User: A lone tryptophan sits at the binding site of my target, a winged helix-turn-helix DNA-binding domain protein from unclassified Caudoviricetes. How does my nanobody meet it?

Target: MYSIQRLASMLTGGDVVAGCYYKILKAVHDGNLRDYDLNIDIYCNALSYLERCHAIKMLDSDDWAITDFGKDVVTRAENMK

Starting nanobody: QVQLVESGGGLVQPRGSLRLSCAASGFSIRPLRMSWYRQAPGKEREMVSTISASGSSTNYSDSVKGRFTISRDNAKNTVYLHMNSLKPEDTAVYYCNAEAGRNSPWGQGTQVTVSS

Co-folded model of the target and the binder:
């Protein structure tokens, strides 16, 4: 399991794919799981990665929701900008 | 190569049955809500059925409810549409698609024709 700091740093470190993953995390956080011209493979990989990191979870309604850990990651990542 | 490939269509008599398959390659359907659509000649494409990522929740248009069953097999990366009690108005090209934003691929579809 990643720490809040490690995951926030990875997502904001300038890598293009990691940046796409951060966009998906923010979309879940904000309630707007939107497609910003991402390829579907990147979209699916992002959801799977963030779920494995415990930053998001799937609800019984089939919606994705951010966890408390994921909220902390977003807060840390936004403070690094 | 990212793609969706529909298959299983054909010519069938009224009240007949067909099973459609939608195989995805280049990405996993596991985290995705998946849907079936159909388009008859001269008509707009319409949603037929949808299935949640977990497979625990399904929804159907009123025109097919009780006759069609959507299912998924994540191990085969495939979605199915079991069609029973087919009617001439079910004649259309059937497509599957992911609920994954605007860049989800479309396949060529599979033709279903119901004739007397």
């Amino acid at each position: 399991m990643y720490s809040i700091q490690r995951l926030a740093s990875m997502l904001t470190g300038g890598d293009v794919v990691a940046g796409c993953y951060y966009k998906i995390l923010k979309a879940v956080h904000d309630g707007n799981l939107r497609d910003y011209d991402l390829n579907i493979d990147i979209y699916c990989n992002a959801l799977s990665y963030l779920e494995r990191c415990h930053a998001i979870k799937m609800l019984d309604s089939d919606d994705w929701a951010i966890t408390d850990f994921g909220k902390d990651v977003v807060t840390r990542a936004e403070n690094m900008k | 190569q990212v793609q969706l490939v529909e298959s299983g269509g054909g010519l069938v008599q009224p009240r007949g049955s067909l099973r459609l398959s939608c195989a995805a390659s280049g990405f996993s359907i596991r985290p995705l809500r998946m849907s079936w659509y159909r388009q008859a000649p001269g008509k707009e494409r319409e949603m037929v059925s949808t299935i949640s990522a977990s497979g625990s929740s399904t929804n159907y248009s009123d025109s097919v409810k009780g006759r069609f069953t959507i299912s998924r097999d994540n191990a085969k990366n495939t979605v199915y549409l079991h069609m029973n009690s087919l009617k001439p108005e079910d004649t259309a090209v059937y497509y599957c698609n992911a609920e994954a934003g605007r860049n989800s691929p479309w396949g060529q579809g599979t033709q279903v024709t119901v004739s007397s």

Model: With each chain numbered sequentially, binder Pro31 in CDR1 rests against that tryptophan, target Trp64. CDR2 lies by the target's strands, and CDR3 reaches a loop around its Asp37. All structures and outcomes here are computed predictions, not measurements. Each trial changes the reference, the best nanobody so far.

User: What does Gly26Val/Arg33Tyr/Ala53Arg do?

Model: In CDR1, Gly26 grazes target Asp41 and Arg33 grazes Asp62 and Asp63; in CDR2, Ala53 contacts target Met58. The predicted loss is large. No reliable pose emerges, and no single change can be blamed.

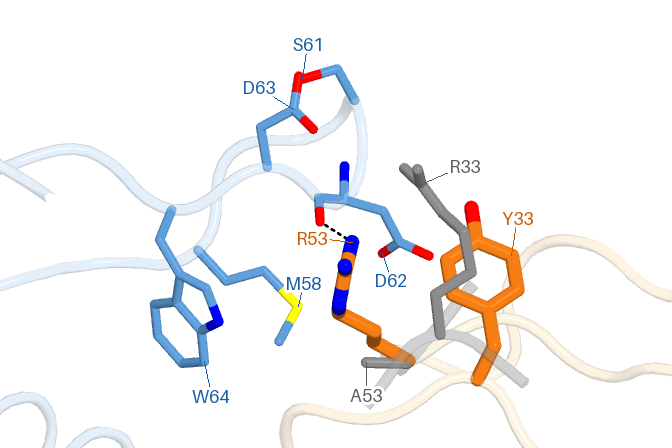
Ala53Arg and Arg33Tyr near target Met58, Asp62 and Asp63, with old side chains gray, new ones orange and target residues blue. Each close-up shows one of several predicted models, with close polar atoms joined by dashes; the text goes by what most predictions agree on, which may be fewer bonds.

User: And Gly101Lys, in CDR3?

Model: Gly101 has no lasting contact, and the change is predicted to be harmless. Lysine meets target Tyr43 but nears the positive Arg34, while binder Ala100 and Asn103 lose contacts, so the effects may cancel. The reference stays.

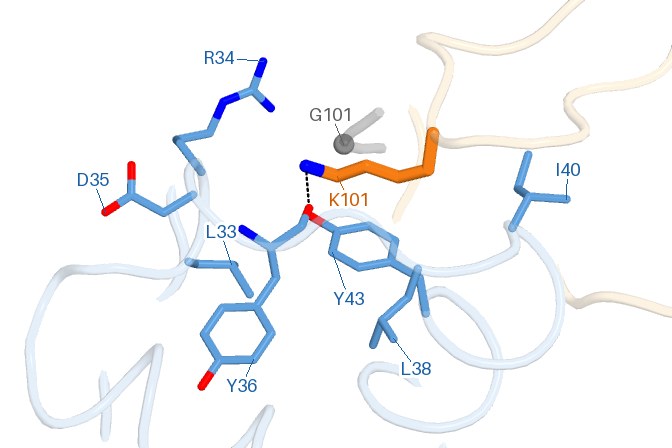
Gly101Lys beside target Arg34 and Tyr43.

User: What about Arg30Leu/Pro31Asn/Arg102Pro?

Model: Arg30 and Arg102 form salt bridges with target Glu51 and Asp37 respectively, and Pro31 nestles against target Cys44, Leu47 and Trp64. This trial comes out far behind in the prediction, without a dependable pose. Removing both bridges while putting a polar amide on a hydrophobic patch plausibly explains it.

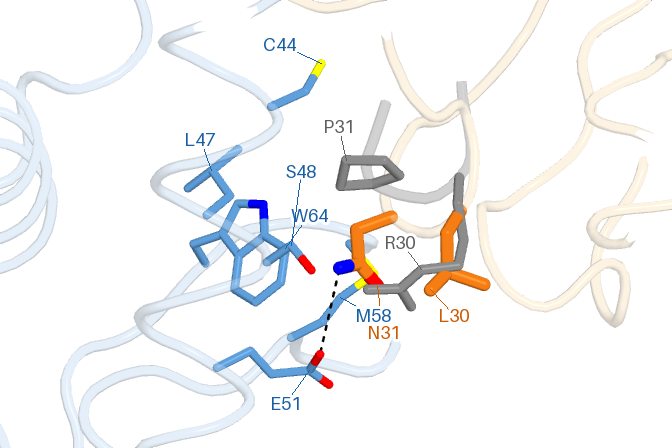
Pro31Asn and Arg30Leu near target Leu47, Glu51 and Trp64.

User: Ser104Leu?

Model: Ser104 in CDR3 only brushes target Ile40. The prediction is level, so the change is not kept. Leucine likewise hardly reaches Ile40; binder Ser54 gains hydrogen bonds to target Asp62, perhaps offsetting contacts lost in CDR3.

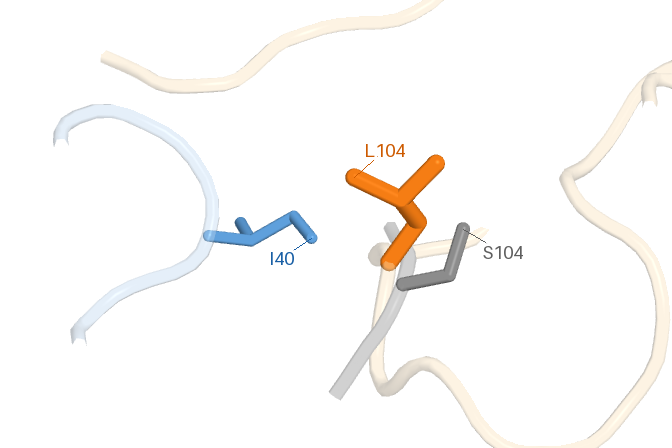
Ser104Leu by target Ile40, with the old binder laid onto the new pose.

User: How does Leu32Tyr/Ser52Thr fare?

Model: Leu32 in CDR1 lies against target Ile40, Tyr43 and Cys44, while Ser52 in CDR2 skims target Asp62. The pair is expected to reduce affinity. Tyrosine may be too bulky against that helix, though no trustworthy pose shows it.

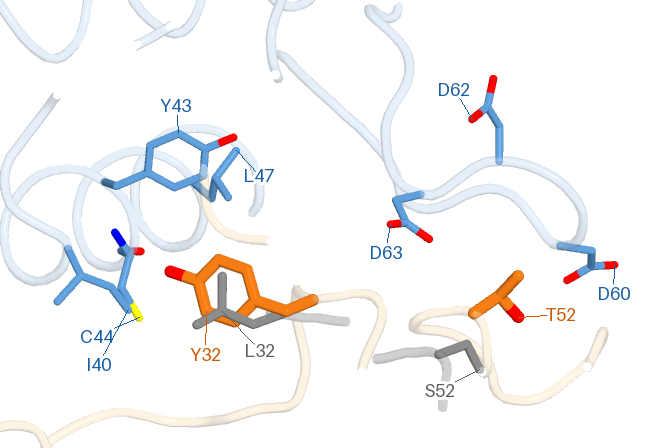
Leu32Tyr/Ser52Thr near target Ile40, Tyr43, Cys44 and Asp62.

User: And Ser52Lys/Asn103Asp/Ser104Gly?

Model: The serines make only glancing contact, but Asn103 hydrogen-bonds to the backbone of target Asp37 and Leu38. The set is predicted to be harmful, and its pose is uncertain. Aspartate might be repelled by that acidic loop, but its effect is not isolated.

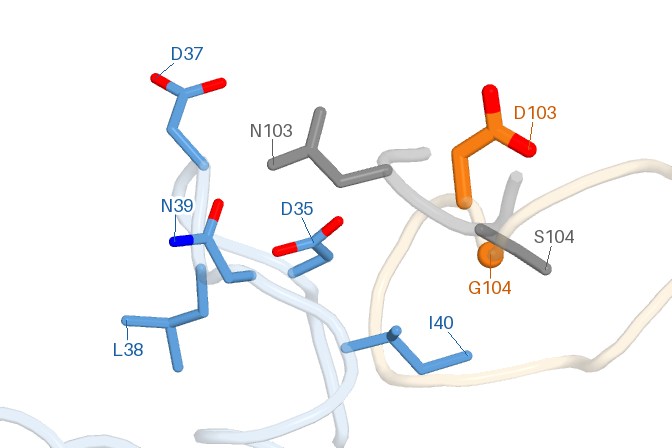
Asn103Asp and Ser104Gly near target Asp37, Leu38 and Ile40, with the variant laid onto the earlier pose.

User: Arg30Leu/Ser56Tyr/Gly101Asn?

Model: Arg30 pairs with target Glu51, Ser56 in CDR2 grazes target Asp60, and Gly101 has no steady partner. The result is a predicted loss. With no firm pose, the missing salt bridge is only a suspect.

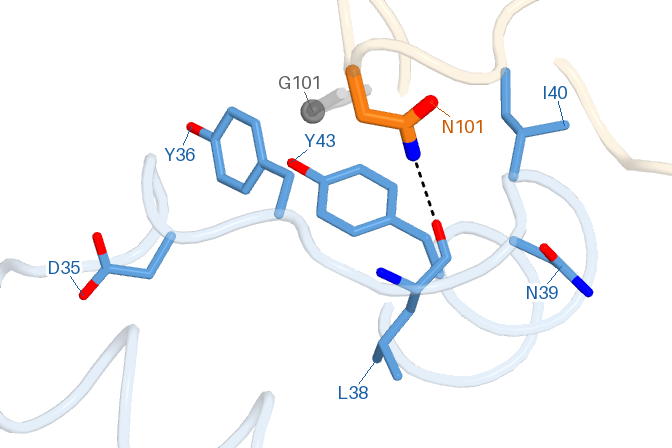
Gly101Asn near target Tyr36, Leu38 and Tyr43.

User: What happens with Arg30Asn/Ser52Thr?

Model: These replace the bridge to target Glu51 and a light touch on Asp62. The variant comes out behind in the prediction and cannot be placed reliably. Asparagine, short and neutral, probably cannot stand in for arginine, though threonine may contribute.

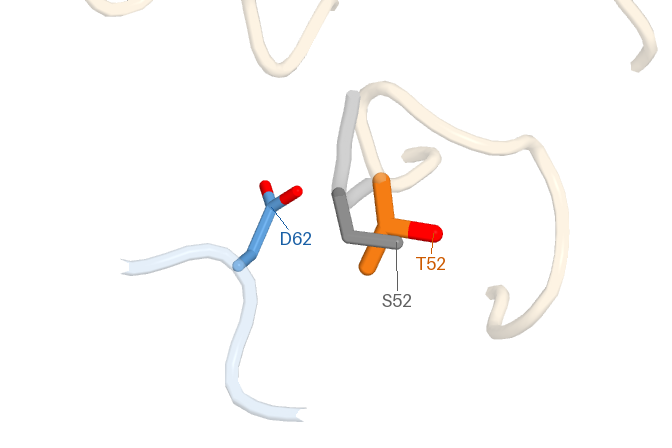
Ser52Thr beside target Asp62.

User: Ser52Asp alone?

Model: Ser52 sits just within reach of target Asp62. The change is expected to reduce affinity. The pose is unresolved, but repulsion from target Asp60 and Asp62 is a reasonable inference.

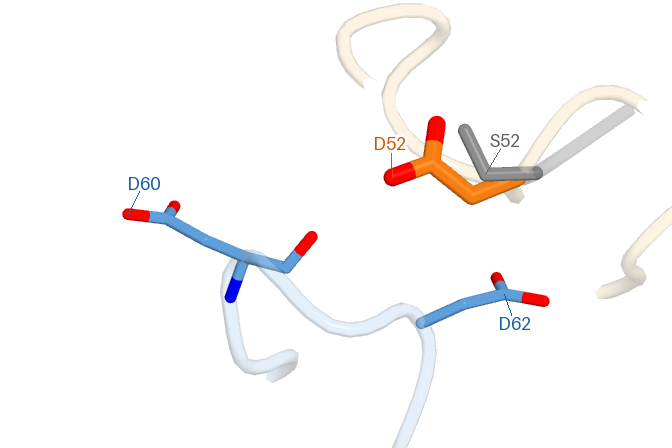
Ser52Asp near target Asp60 and Asp62.

User: And Arg30Ser alone?

Model: Arg30 supplies the charge opposite target Glu51, and serine is predicted to be harmful. No convincing pose results, but this single change shows that the arginine matters in the model, probably through its salt bridge.

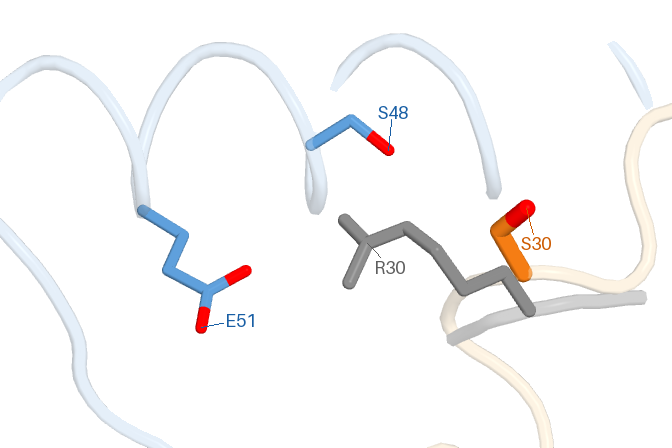
Arg30Ser near target Ser48 and Glu51.

User: What about Pro31Val/Ala53Met/Asn103Arg?

Model: Pro31 touches target Cys44, Leu47 and Trp64, Ala53 touches target Met58, and Asn103 holds the target's loop backbone. This is a predicted gain and becomes the reference.

Valine keeps proline's partners. Methionine extends across target Met58, Asp62 and Trp64, with a backbone hydrogen bond to Asp62. Arginine trades the old backbone bonds for a salt bridge to target Asp37 and a hydrogen bond to Asn39. Binder Arg30 also bonds to target Ser48. Fuller packing and complementary charge probably help, but the credit cannot be divided.

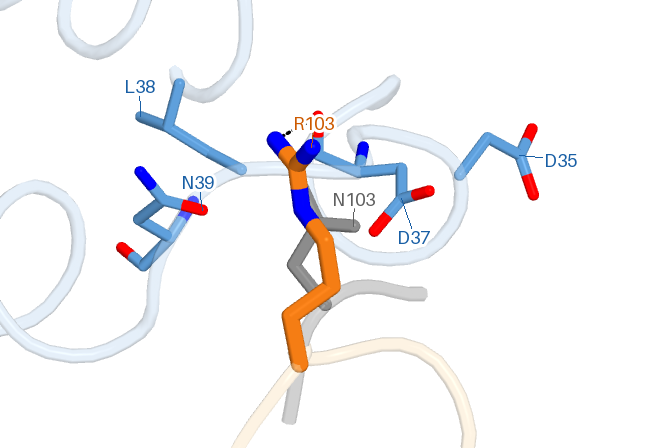
Asn103Arg beside target Asp37, Leu38 and Asn39.

User: Leu32Val/Pro105Met?

Model: Leu32 covers target Ile40, Tyr43 and Cys44, while Pro105 in CDR3 now only brushes Ile40. The pair comes out ahead in the prediction and is carried forward. Valine retains just Tyr43, and methionine scarcely meets Ile40, so these contacts do not explain the gain. Elsewhere, binder Arg33, Met53 and Arg102 add packing against target Asp62, Asp63 and Asp35 respectively.

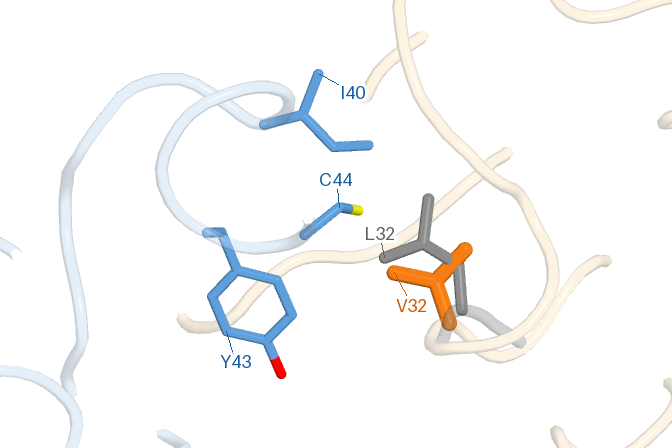
Leu32Val near target Ile40, Tyr43 and Cys44.

User: How about Phe27Pro/Arg30Trp/Arg33Ser?

Model: In CDR1, Phe27 spans target Ile40, Asp41 and Cys44, and the arginines meet target Glu51 and Asp62. A large predicted loss follows. Proline keeps only Asp41, and serine loses steady contact. Tryptophan lies against target Ser48, Glu51, Met58 and Trp64, which apparently cannot make up for the lost charges and helix packing.

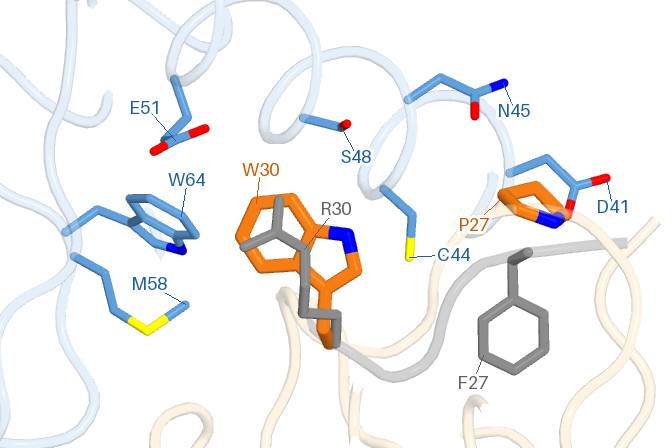
Arg30Trp and Phe27Pro near target Asp41, Cys44, Glu51 and Trp64.

User: Ser52Thr/Ser56Leu?

Model: Ser52 now rests on target Asp62, and Ser56 skims target Asp60. The pair is predicted to be harmless, and the reference stands. Threonine keeps its contact, leucine settles against Asp60, and binder Arg102 bridges to target Asp35 while losing packing on Tyr36. Added contacts need not improve a design.

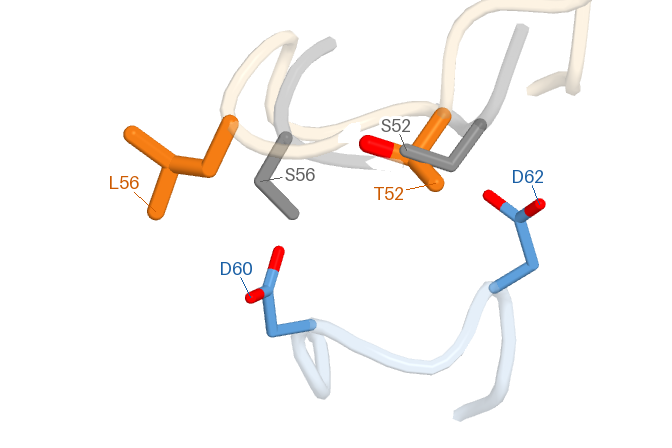
Ser52Thr/Ser56Leu beside target Asp60 and Asp62.

User: And Val32Leu?

Model: Val32 contacts only target Tyr43. Restoring leucine is expected to enhance affinity, and it joins the reference. It regains target Ile40 and Cys44, suggesting that its extra length suits this helix. The earlier paired gain therefore probably comes from Pro105Met.

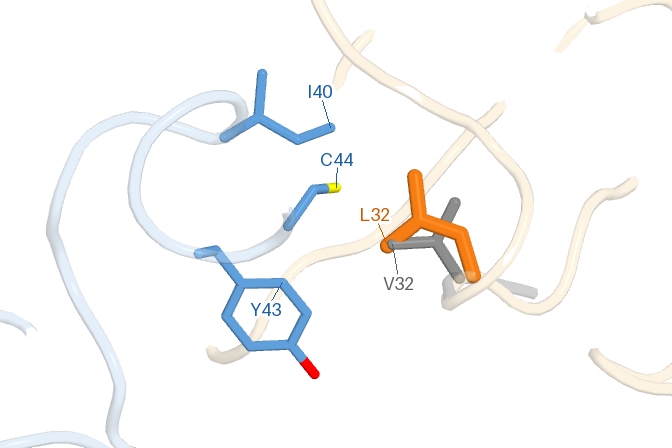
Val32Leu near target Ile40, Tyr43 and Cys44.

User: What does Arg30Tyr/Val31Leu do?

Model: Arg30 engages target Ser48 and Glu51, and Val31 sits against target Cys44, Leu47 and Trp64. The pair is predicted to be very harmful. Tyrosine hydrogen-bonds to Glu51 and touches target Met58 but forms no salt bridge, while leucine loses Leu47. Missing charge and a poorer fit may both contribute.

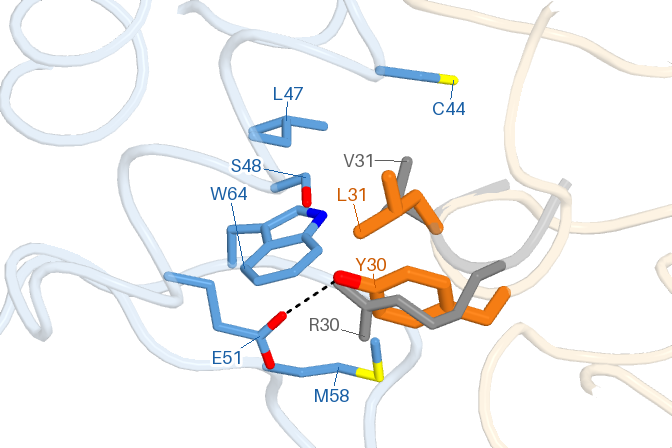
Arg30Tyr/Val31Leu near target Leu47, Glu51 and Trp64.

User: Which design is best overall, and what does this target want?

Model: The best carries Pro31Val/Ala53Met/Asn103Arg/Pro105Met. It comes out far ahead of the start in the prediction, with a confidently modelled interface.

Final nanobody: QVQLVESGGGLVQPRGSLRLSCAASGFSIRVLRMSWYRQAPGKEREMVSTISMSGSSTNYSDSVKGRFTISRDNAKNTVYLHMNSLKPEDTAVYYCNAEAGRRSMWGQGTQVTVSS

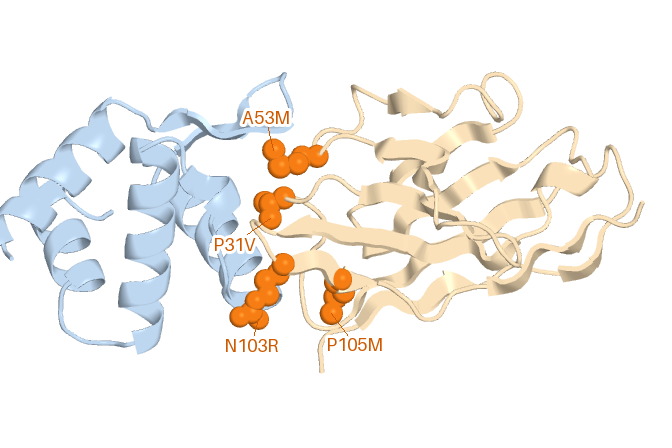
The final complex, with the target pale blue, the binder pale orange and side chains that differ from the start as orange spheres.

The predictions favor a hydrophobic center flanked by positive charge. On the binder, that means aromatic Phe27 and aliphatic Leu32 against the target's Ile40 helix, compact Val31 by target Leu47 and Trp64, and long Met53 across the strands. Met105 beside target Ile40 also appears useful. Around these, binder Arg30 pairs with target Glu51, Arg33 with target Asp62 and Arg103 with target Asp37, while Arg102 holds the loop through backbone bonds.

Single changes support Arg30 and Leu32; the other preferences rest on combined changes and contacts. The predictions disfavor replacing Arg30, shortening Leu32 or putting an acid at binder position 52 and, less certainly, a polar or larger residue at 31 or an aromatic one at 32.